# Substitutions in a minibinder against an EthD domain-containing protein

This site on an EthD domain-containing protein from leotiomyceta poses a mixed chemical problem. A helical stretch presents methionine, phenylalanine, proline and alanine, while the adjoining loop and strand present polar side chains and backbone groups. A binder has to cover the nonpolar surface without depriving the polar groups of hydrogen-bond partners.

Target sequence: MTYTAIVMYPNEADIKFDESYYIKTHMPLAESIWKSHGLIGWRVNKFPTALNGSPSQYLIMATLEWESQESLQAAMQSPGTAKVFADVPNFTNSRLFNACYQ

Starting 94-residue minibinder: SSPEEDKETMVDALAYIIYVYKLMIKLDPSDDYKKILKDLKKAKKYAESGNPKLEKLIKKVLKMIKKAAKKSSDSNIQFALYFAKMILNILKKQ

This is the structural model for those sequences.
Amino acid sequence: MTYTAIVMYPNEADIKFDESYYIKTHMPLAESIWKSHGLIGWRVNKFPTALNGSPSQYLIMATLEWESQESLQAAMQSPGTAKVFADVPNFTNSRLFNACYQ
Amino acid sequence: SSPEEDKETMVDALAYIIYVYKLMIKLDPSDDYKKILKDLKKAKKYAESGNPKLEKLIKKVLKMIKKAAKKSSDSNIQFALYFAKMILNILKKQ
């Protein structure tokens, strides 16, 4: 059974987020490193406004599909993962949230 | 992995841990966090230069990251702990 990981970035008052770099550079970098560790695919969704017309609580999220929870765990322990996380300051000054679903 | 790959891994891991502490200081400008950030920046320089004092410094900062990780389920802090342990494992195998 596949395992879904979600990374969300909160819509904070002083957030800086380079969406183009995230989609065109960061996520392809992550894919190149994690594909050999069971990453099936990824997608990005943007949330400019809530349904009631106010700003959304979250700016952007990535959904990552893994072959298994064990695949995700092994990928996180891979030395290459350090490179993915070191790239985060190149597109945002925000903290990230991580929620995993089966 | 080669010594060059290990060095790059440790430098990358420290860059992320530094980023996490900058976020923590932004939310809570604690003097303790600022001291740890100084040690982390020094550790990154030691990793870049191959300074043998790195292992002792990593052990020092790891204790403090463990304390932070016990107090918080924040994903950034948990990953910082994970990477600090990875660095120490690399150093112990050298």

All structures here, and all judgments of whether a change helps or hurts binding, come from computation rather than measurement.

The starting binder engages through two helices. On helix 1, Thr9 meets target Pro79, Asp12 lies against target Ala82, Lys83 and Ala86, and Tyr16 touches target Phe85. Tyr19 covers target Val88 and Pro89 and hydrogen-bonds to the backbone of target Ser94, while Leu23 meets target Arg95.

On helix 4, Asn76 hydrogen-bonds to the backbone of target Leu96. Phe79 contacts target Met76 and Phe85, Tyr82 meets target Gln77, Phe83 sits against target Thr81, Ala82 and Phe85, and Met86 touches target Pro79.

Each mutant is built from the running best, initially the starting design, and ranked against it. Substituted residues are always the binder's, and target residues are labelled as such.

## Asp12 to Leu, Tyr19 to Met

Predicted affinity with leucine in place of Asp12 and methionine in place of Tyr19 is greatly reduced. No reliable bound arrangement emerges. Methionine cannot reproduce the tyrosine's hydrogen bond to target Ser94, and leucine removes a negative charge beside target Lys83. Either loss on helix 1 could matter, and the starting design stays.

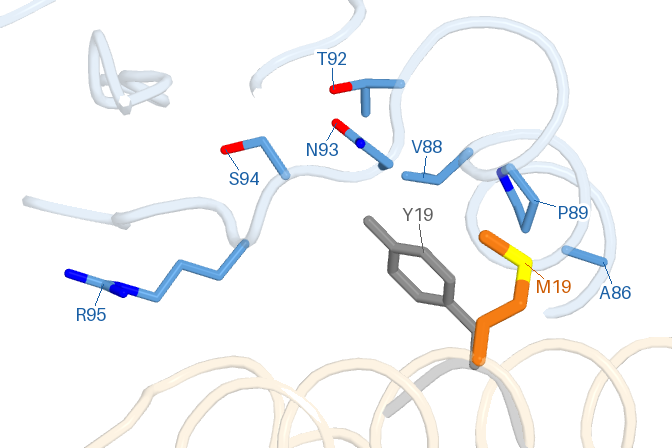
Methionine (orange) in place of Tyr19 (gray), overlaid on the earlier pose, with target residues including Val88, Pro89 and Ser94 in blue. The close-ups each come from a single predicted structure, whose polar contacts are dashed; a bond that most other predictions lack is treated as absent in the text.

## Asp12 to Leu, Tyr16 to Val

The mutant with leucine in place of Asp12 and valine in place of Tyr16 should bind far less tightly than the running best. Its placement is uncertain. Valine is probably too short to replace the aromatic contact with target Phe85, though its effect cannot be separated from the leucine's.

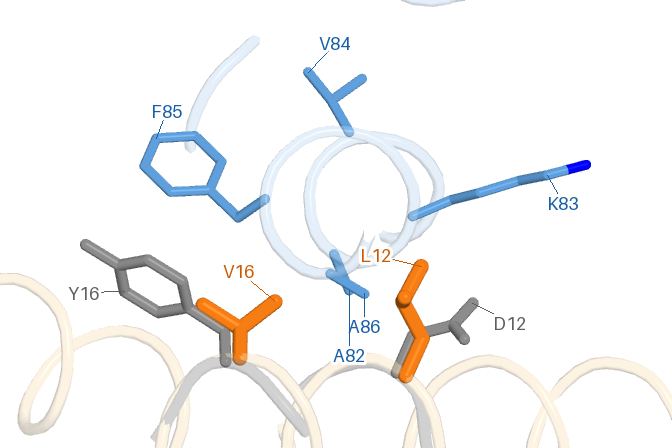
Leucine in place of Asp12 and valine in place of Tyr16, overlaid on the earlier pose near target Lys83 and Phe85.

## Tyr19 to Phe, Phe83 to Asp

With phenylalanine in place of Tyr19 and aspartate in place of Phe83, this binder is expected to hold the target more loosely. The complex is not confidently modelled. Position 19 keeps its ring but loses its hydrogen-bonding hydroxyl, and aspartate would bring a charge against target Ala82 and Phe85, where shedding water is probably costly.

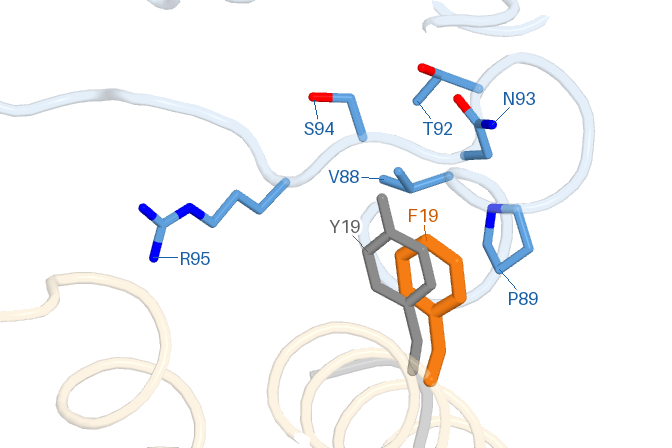
Phenylalanine in place of Tyr19, near target Val88, Pro89 and Ser94.

## Ala13 to Met, Ser75 to Leu, Phe83 to Val

In terms of predicted binding, methionine in place of Ala13, leucine in place of Ser75 and valine in place of Phe83 are a large step backward. No dependable pose results. Ala13 only grazes target Ala82, as Ser75 does target Leu96 and Asn98. Larger residues might crowd those margins, while valine offers much less surface than the ring it replaces.

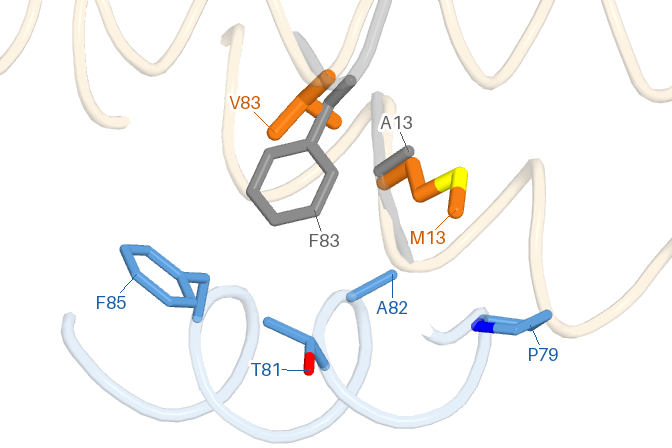
Valine in place of Phe83 and methionine in place of Ala13, overlaid on the earlier pose near target Ala82 and Phe85.

## Thr9 to Phe, Phe83 to Val

Computed affinity with phenylalanine in place of Thr9 and valine in place of Phe83 falls sharply. The new contacts cannot be assigned. A ring may be too bulky for threonine's spot against target Pro79, and valine, branched close to the backbone, is both shorter than phenylalanine and less suited to a helix.

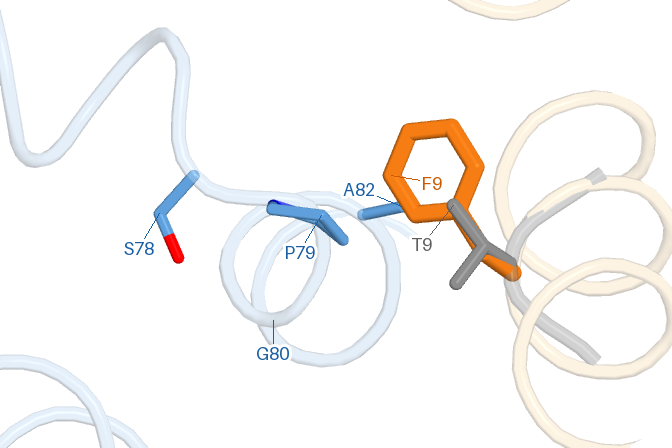
Phenylalanine in place of Thr9, overlaid on the earlier pose near target Pro79 and Ala82.

## Thr9 to Lys, Asp74 to Pro, Phe79 to Leu

The mutant with lysine in place of Thr9, proline in place of Asp74 and leucine in place of Phe79 should bind much more weakly. It has no well-defined position on the target. Leucine may cover target Met76 and Phe85 less fully than the ring does. Proline also constrains a binder loop and removes a charge near target Arg95, while lysine adds one beside target Pro79.

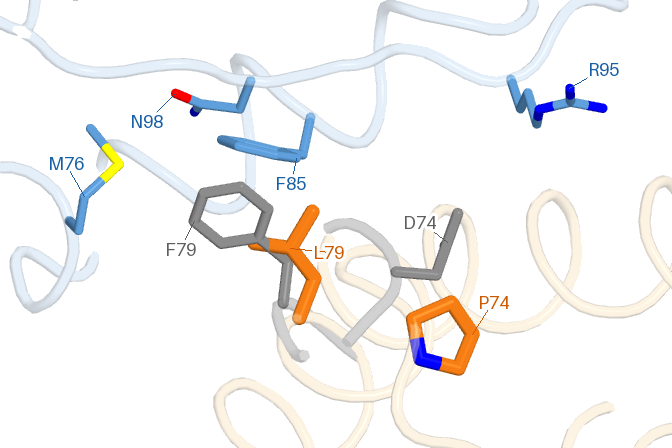
Leucine in place of Phe79 and proline in place of Asp74, overlaid on the earlier pose near target Met76, Phe85 and Arg95.

## Ala15 to Tyr, Leu27 to Arg

With tyrosine in place of Ala15 and arginine in place of Leu27, the binder is predicted to bind far more loosely. Its pose is unresolved. Ala15 just brushes target Ala86, so tyrosine may lack room there. Leu27, further along helix 1, has no consistent target contact in the running best, leaving the arginine's role unclear.

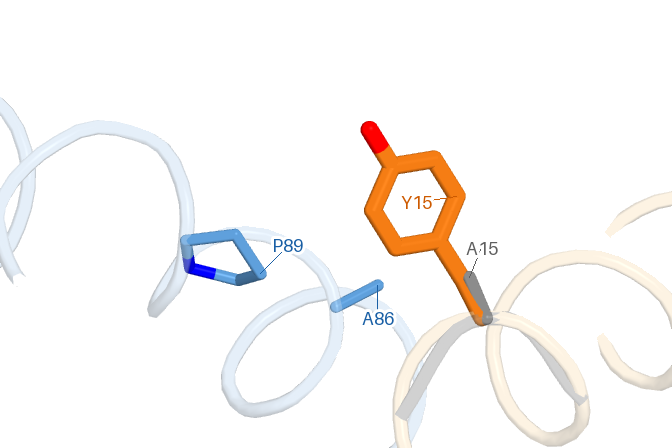
Tyrosine in place of Ala15, overlaid on the earlier pose near target Ala86 and Pro89.

## Tyr16 to Leu, Phe83 to Trp

For modelled binding, leucine in place of Tyr16 and tryptophan in place of Phe83 are a major setback. Both original rings touch target Phe85, and the mutant cannot be placed with confidence. Shrinking one side chain while enlarging the other may spoil their joint fit, even though both remain hydrophobic.

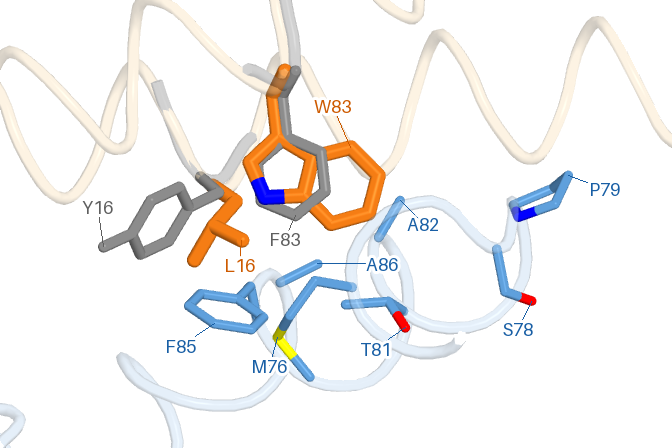
Tryptophan in place of Phe83 and leucine in place of Tyr16, overlaid on the earlier pose near target Ala82 and Phe85.

## Asp28 to Glu, Leu40 to Ser

Predicted affinity with glutamate in place of Asp28 and serine in place of Leu40 is greatly improved. Position 28 lies in a loop and position 40 in helix 2, and neither keeps contact with the target before or after. Tyr82 even loses its contact with target Gln77. The contacts do not explain the gain, which might reflect how the binder's own helices settle together. Both substitutions enter the running best.

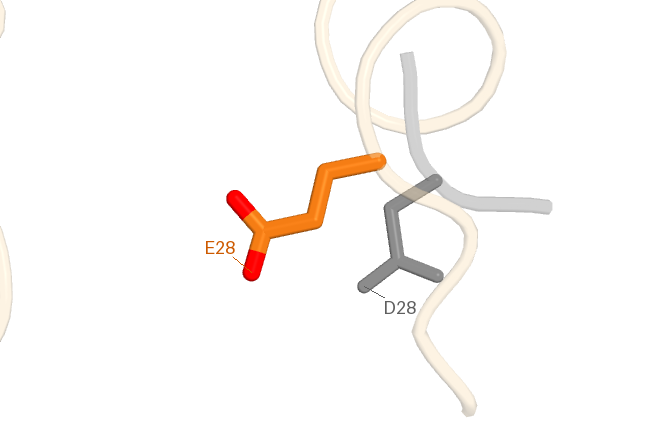
Glutamate in place of Asp28, with no target residue near enough to draw.

## Thr9 to Tyr, Ser75 to Trp, Phe83 to Tyr

The mutant with tyrosine in place of both Thr9 and Phe83, and tryptophan in place of Ser75, should bind far less tightly. In the running best, Ser75 hydrogen-bonds to target Asn98. Here the binder shifts, and Trp75 rests on target Met76 instead. Tyr9 leaves target Pro79, and Tyr83 gives up target Thr81, Ala82 and Phe85 to skim target Leu96.

Packing of Asn76 on target Arg95 and of Met86 on target Pro79 also disappears. The added bulk seems to displace the interface, and none of it is kept.

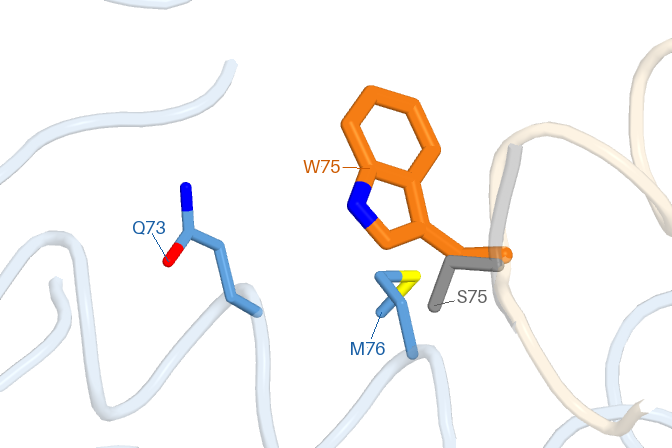
Tryptophan in place of Ser75, near target Gln73 and Met76, with the old binder overlaid on the new pose.

## Leu23 to Ile, Tyr82 to Trp, Phe83 to Gln

With isoleucine in place of Leu23, tryptophan in place of Tyr82 and glutamine in place of Phe83, the binder is expected to bind more tightly. Ile23 keeps target Arg95 and adds target Ser94. Trp82 reaches target Met76, where the tyrosine has no stable partner. Gln83 retains target Ala82 and Phe85 but loses target Thr81. The added packing may outweigh that loss, though no substitution is isolated. All three are carried forward.

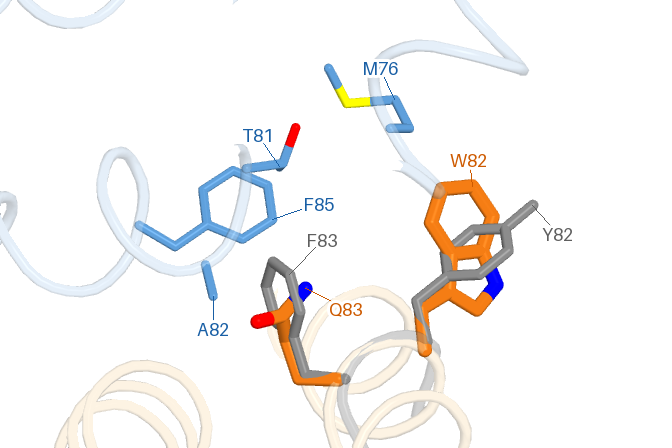
Glutamine in place of Phe83 and tryptophan in place of Tyr82, near target Met76, Thr81, Ala82 and Phe85.

## Ser75 to Asn, Gln83 to Tyr

In terms of computed binding, asparagine in place of Ser75 and tyrosine in place of Gln83 are a large step backward. Yet Asn75 keeps the hydrogen bond to target Asn98, adding packing and a bond to its backbone, and Tyr83 still meets target Ala82 and Phe85. These contacts do not account for the drop, a reminder that extra hydrogen bonds need not improve a design.

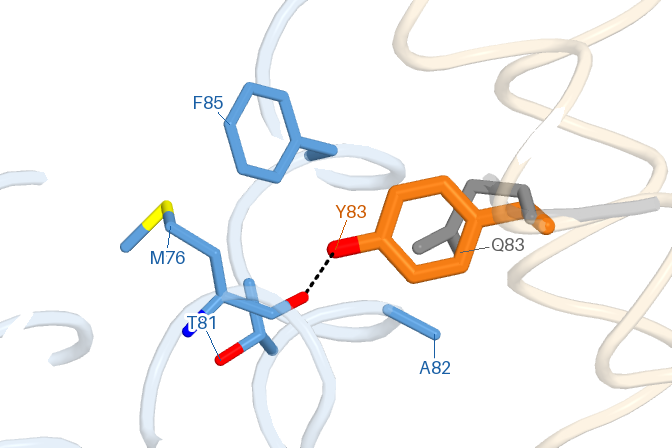
Tyrosine in place of Gln83, near target Ala82 and Phe85.

## Ala13 to Leu, Tyr16 to Leu

Expected affinity with leucine in place of both Ala13 and Tyr16 is much reduced. No trustworthy complex results. One leucine removes the ring against target Phe85, and the other may crowd target Ala82, so moving bulk along helix 1 appears to be a poor trade here.

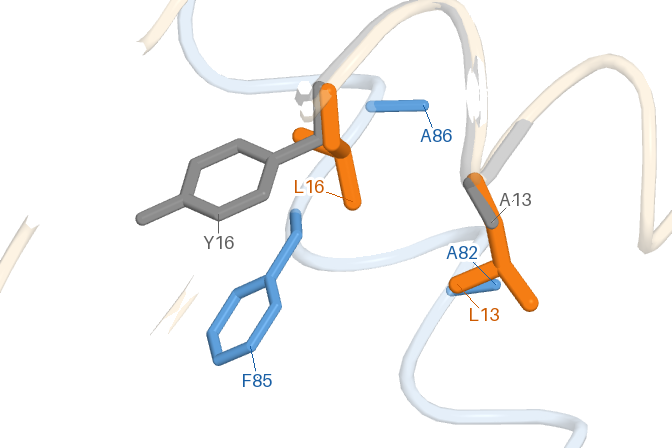
Leucine in place of Tyr16 and Ala13, overlaid on the earlier pose near target Ala82, Phe85 and Ala86.

## Trp82 to Phe, Gln83 to Leu

The mutant with phenylalanine in place of Trp82 and leucine in place of Gln83 should bind far more weakly than the running best. Both new residues look chemically suited to the existing partners, target Met76, Ala82 and Phe85, yet the pose becomes uncertain. The cause is unclear, but hydrophobicity alone seems insufficient on this part of helix 4.

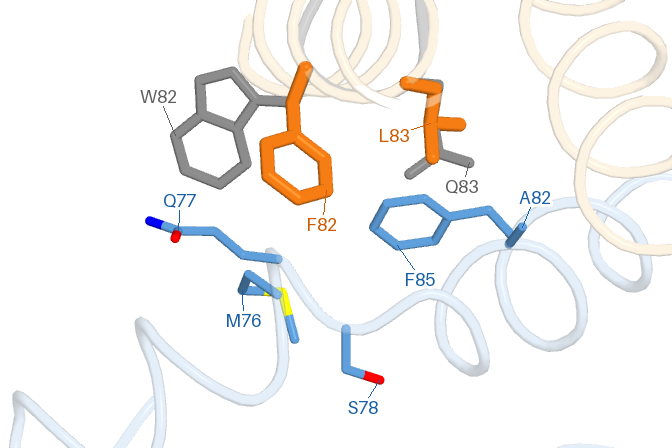
Phenylalanine in place of Trp82 and leucine in place of Gln83, overlaid on the earlier pose near target Met76 and Phe85.

## Tyr16 to Arg, Ser75 to Ala, Phe79 to Trp

With arginine in place of Tyr16, alanine in place of Ser75 and tryptophan in place of Phe79, binding is predicted to be far looser. The new contacts are unreliable. Of these two rings touching target Phe85, one gives way to a charged chain and the other grows, plausibly upsetting the fit. Alanine also lacks the hydroxyl that bonds to target Asn98.

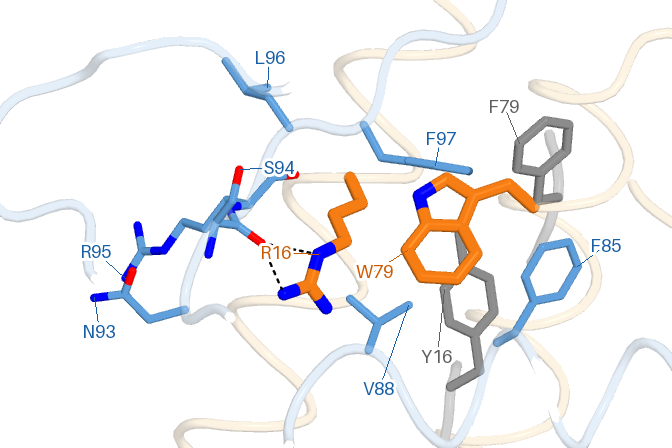
Tryptophan in place of Phe79 and arginine in place of Tyr16, near target Phe85, Val88 and Leu96.

## Ala13 to Ser, Tyr16 to Arg, Phe79 to Arg

For predicted binding, serine in place of Ala13 with arginine in place of both Tyr16 and Phe79 is a large loss. The binder finds no convincing pose. Two positive charges would replace rings against target Phe85, probably making that patch costly to bury, while serine adds polarity beside target Ala82.

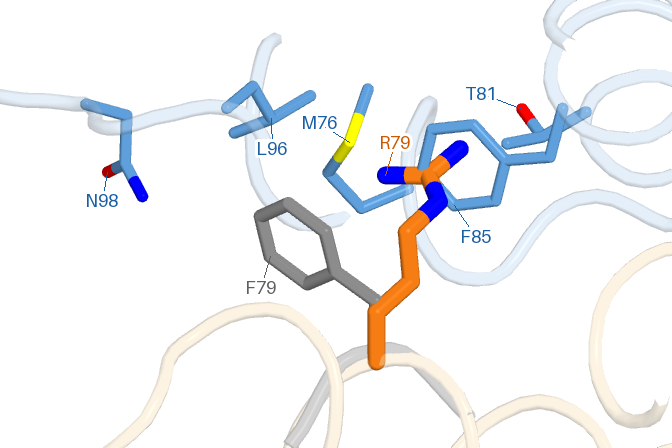
Arginine in place of Phe79, overlaid on the earlier pose near target Met76, Phe85 and Leu96.

## Trp82 to Met, Gln83 to Phe

Modelled affinity with methionine in place of Trp82 and phenylalanine in place of Gln83 is improved. Met82 preserves the contact with target Met76, and Phe83, the starting residue, regains target Thr81 alongside target Ala82 and Phe85. Elsewhere, Phe79 gains target Asn98 and Met86 gains target Gln77. A flexible chain beside a nonpolar ring may let helix 4 seat more closely. The pair joins the running best.

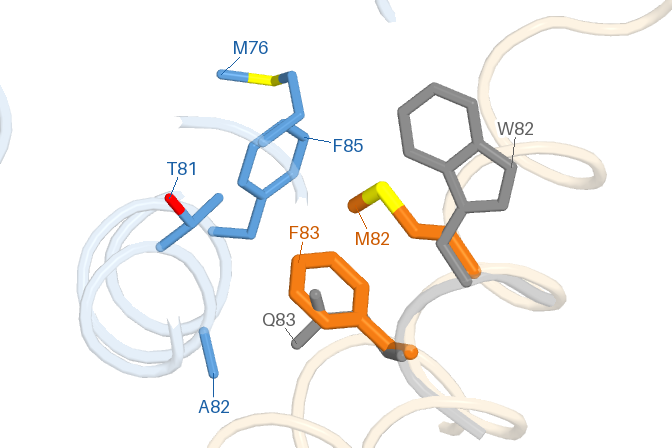
Phenylalanine in place of Gln83 and methionine in place of Trp82, near target Met76, Thr81, Ala82 and Phe85.

## Asp12 to Thr, Tyr19 to Ile

The mutant with threonine in place of Asp12 and isoleucine in place of Tyr19 should bind much less tightly. Its placement is doubtful. In the running best, Tyr19 lies against target Val88, Pro89 and Asn93 and hydrogen-bonds to the backbone of target Thr92 and Ser94. Isoleucine lacks that reach and the hydroxyl, and threonine removes the charge near target Lys83, so both could contribute.

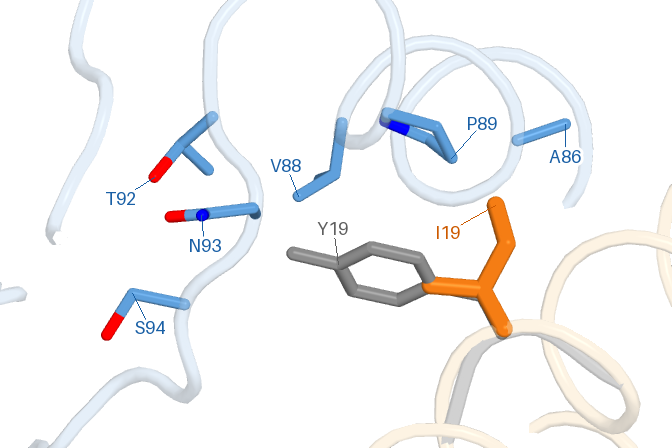
Isoleucine in place of Tyr19, overlaid on the earlier pose near target Pro89, Thr92 and Ser94.

## Asp12 to Leu, Tyr19 to Thr

With leucine in place of Asp12 and threonine in place of Tyr19, the binder is expected to hold the target far more loosely. Leu12 keeps the aspartate's contacts with target Ala82, Lys83 and Ala86. Thr19 reaches only target Pro89 and makes neither backbone hydrogen bond. This points toward position 19, although the lost charge at position 12 may also count. Neither substitution is kept.

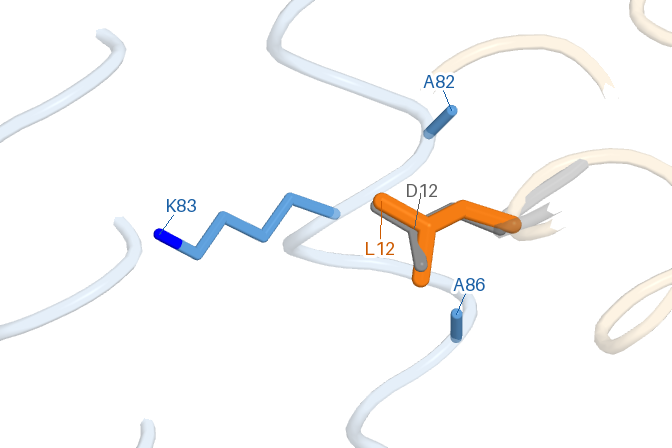
Leucine in place of Asp12, near target Ala82, Lys83 and Ala86.

## The overall best design

Final sequence: SSPEEDKETMVDALAYIIYVYKIMIKLEPSDDYKKILKDSKKAKKYAESGNPKLEKLIKKVLKMIKKAAKKSSDSNIQFALMFAKMILNILKKQ

This design differs from the start by isoleucine in place of Leu23, glutamate in place of Asp28, serine in place of Leu40 and methionine in place of Tyr82. It ranks far above the start in predicted binding, and its interface is modelled with confidence.

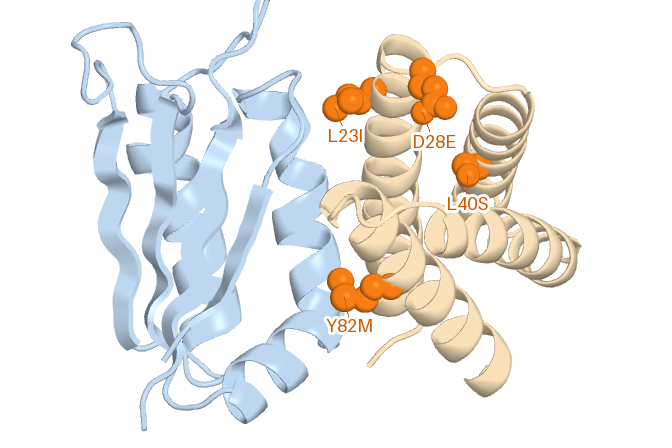
The final complex, with the target pale blue, the binder pale orange and side chains that differ from the start as orange spheres.

## What this target wants from a binder

The predictions favor an aromatic cluster of binder Tyr16, Phe79 and Phe83 around target Phe85, together with Tyr19, whose ring covers target Val88 and Pro89 while its hydroxyl reaches the target's loop backbone. Around these, they favor methionines at positions 82 and 86 against target Met76, Gln77 and Pro79, and aliphatic Ile23 and Leu27 along target Arg95.

Small polar residues complete the interface: Thr9 on target Pro79, Asp12 beside target Lys83, and Ser75 and Asn76 hydrogen-bonding to target Asn98 and the backbone of target Leu96, respectively. Glu28 and Ser40 are favored as a pair despite making no steady contact with the target.

Every mutant combines substitutions, so preferences at single positions remain inferences. With that limit, the predictions argue against replacing Asp12, Tyr16, Tyr19 or Phe79, and against enlarging Thr9, Ala13, Ala15 or Ser75. At position 83, aspartate, valine, leucine, tyrosine and tryptophan appear only in lower-ranked mutants, glutamine is tolerated in one combination, and the most favored design carries phenylalanine.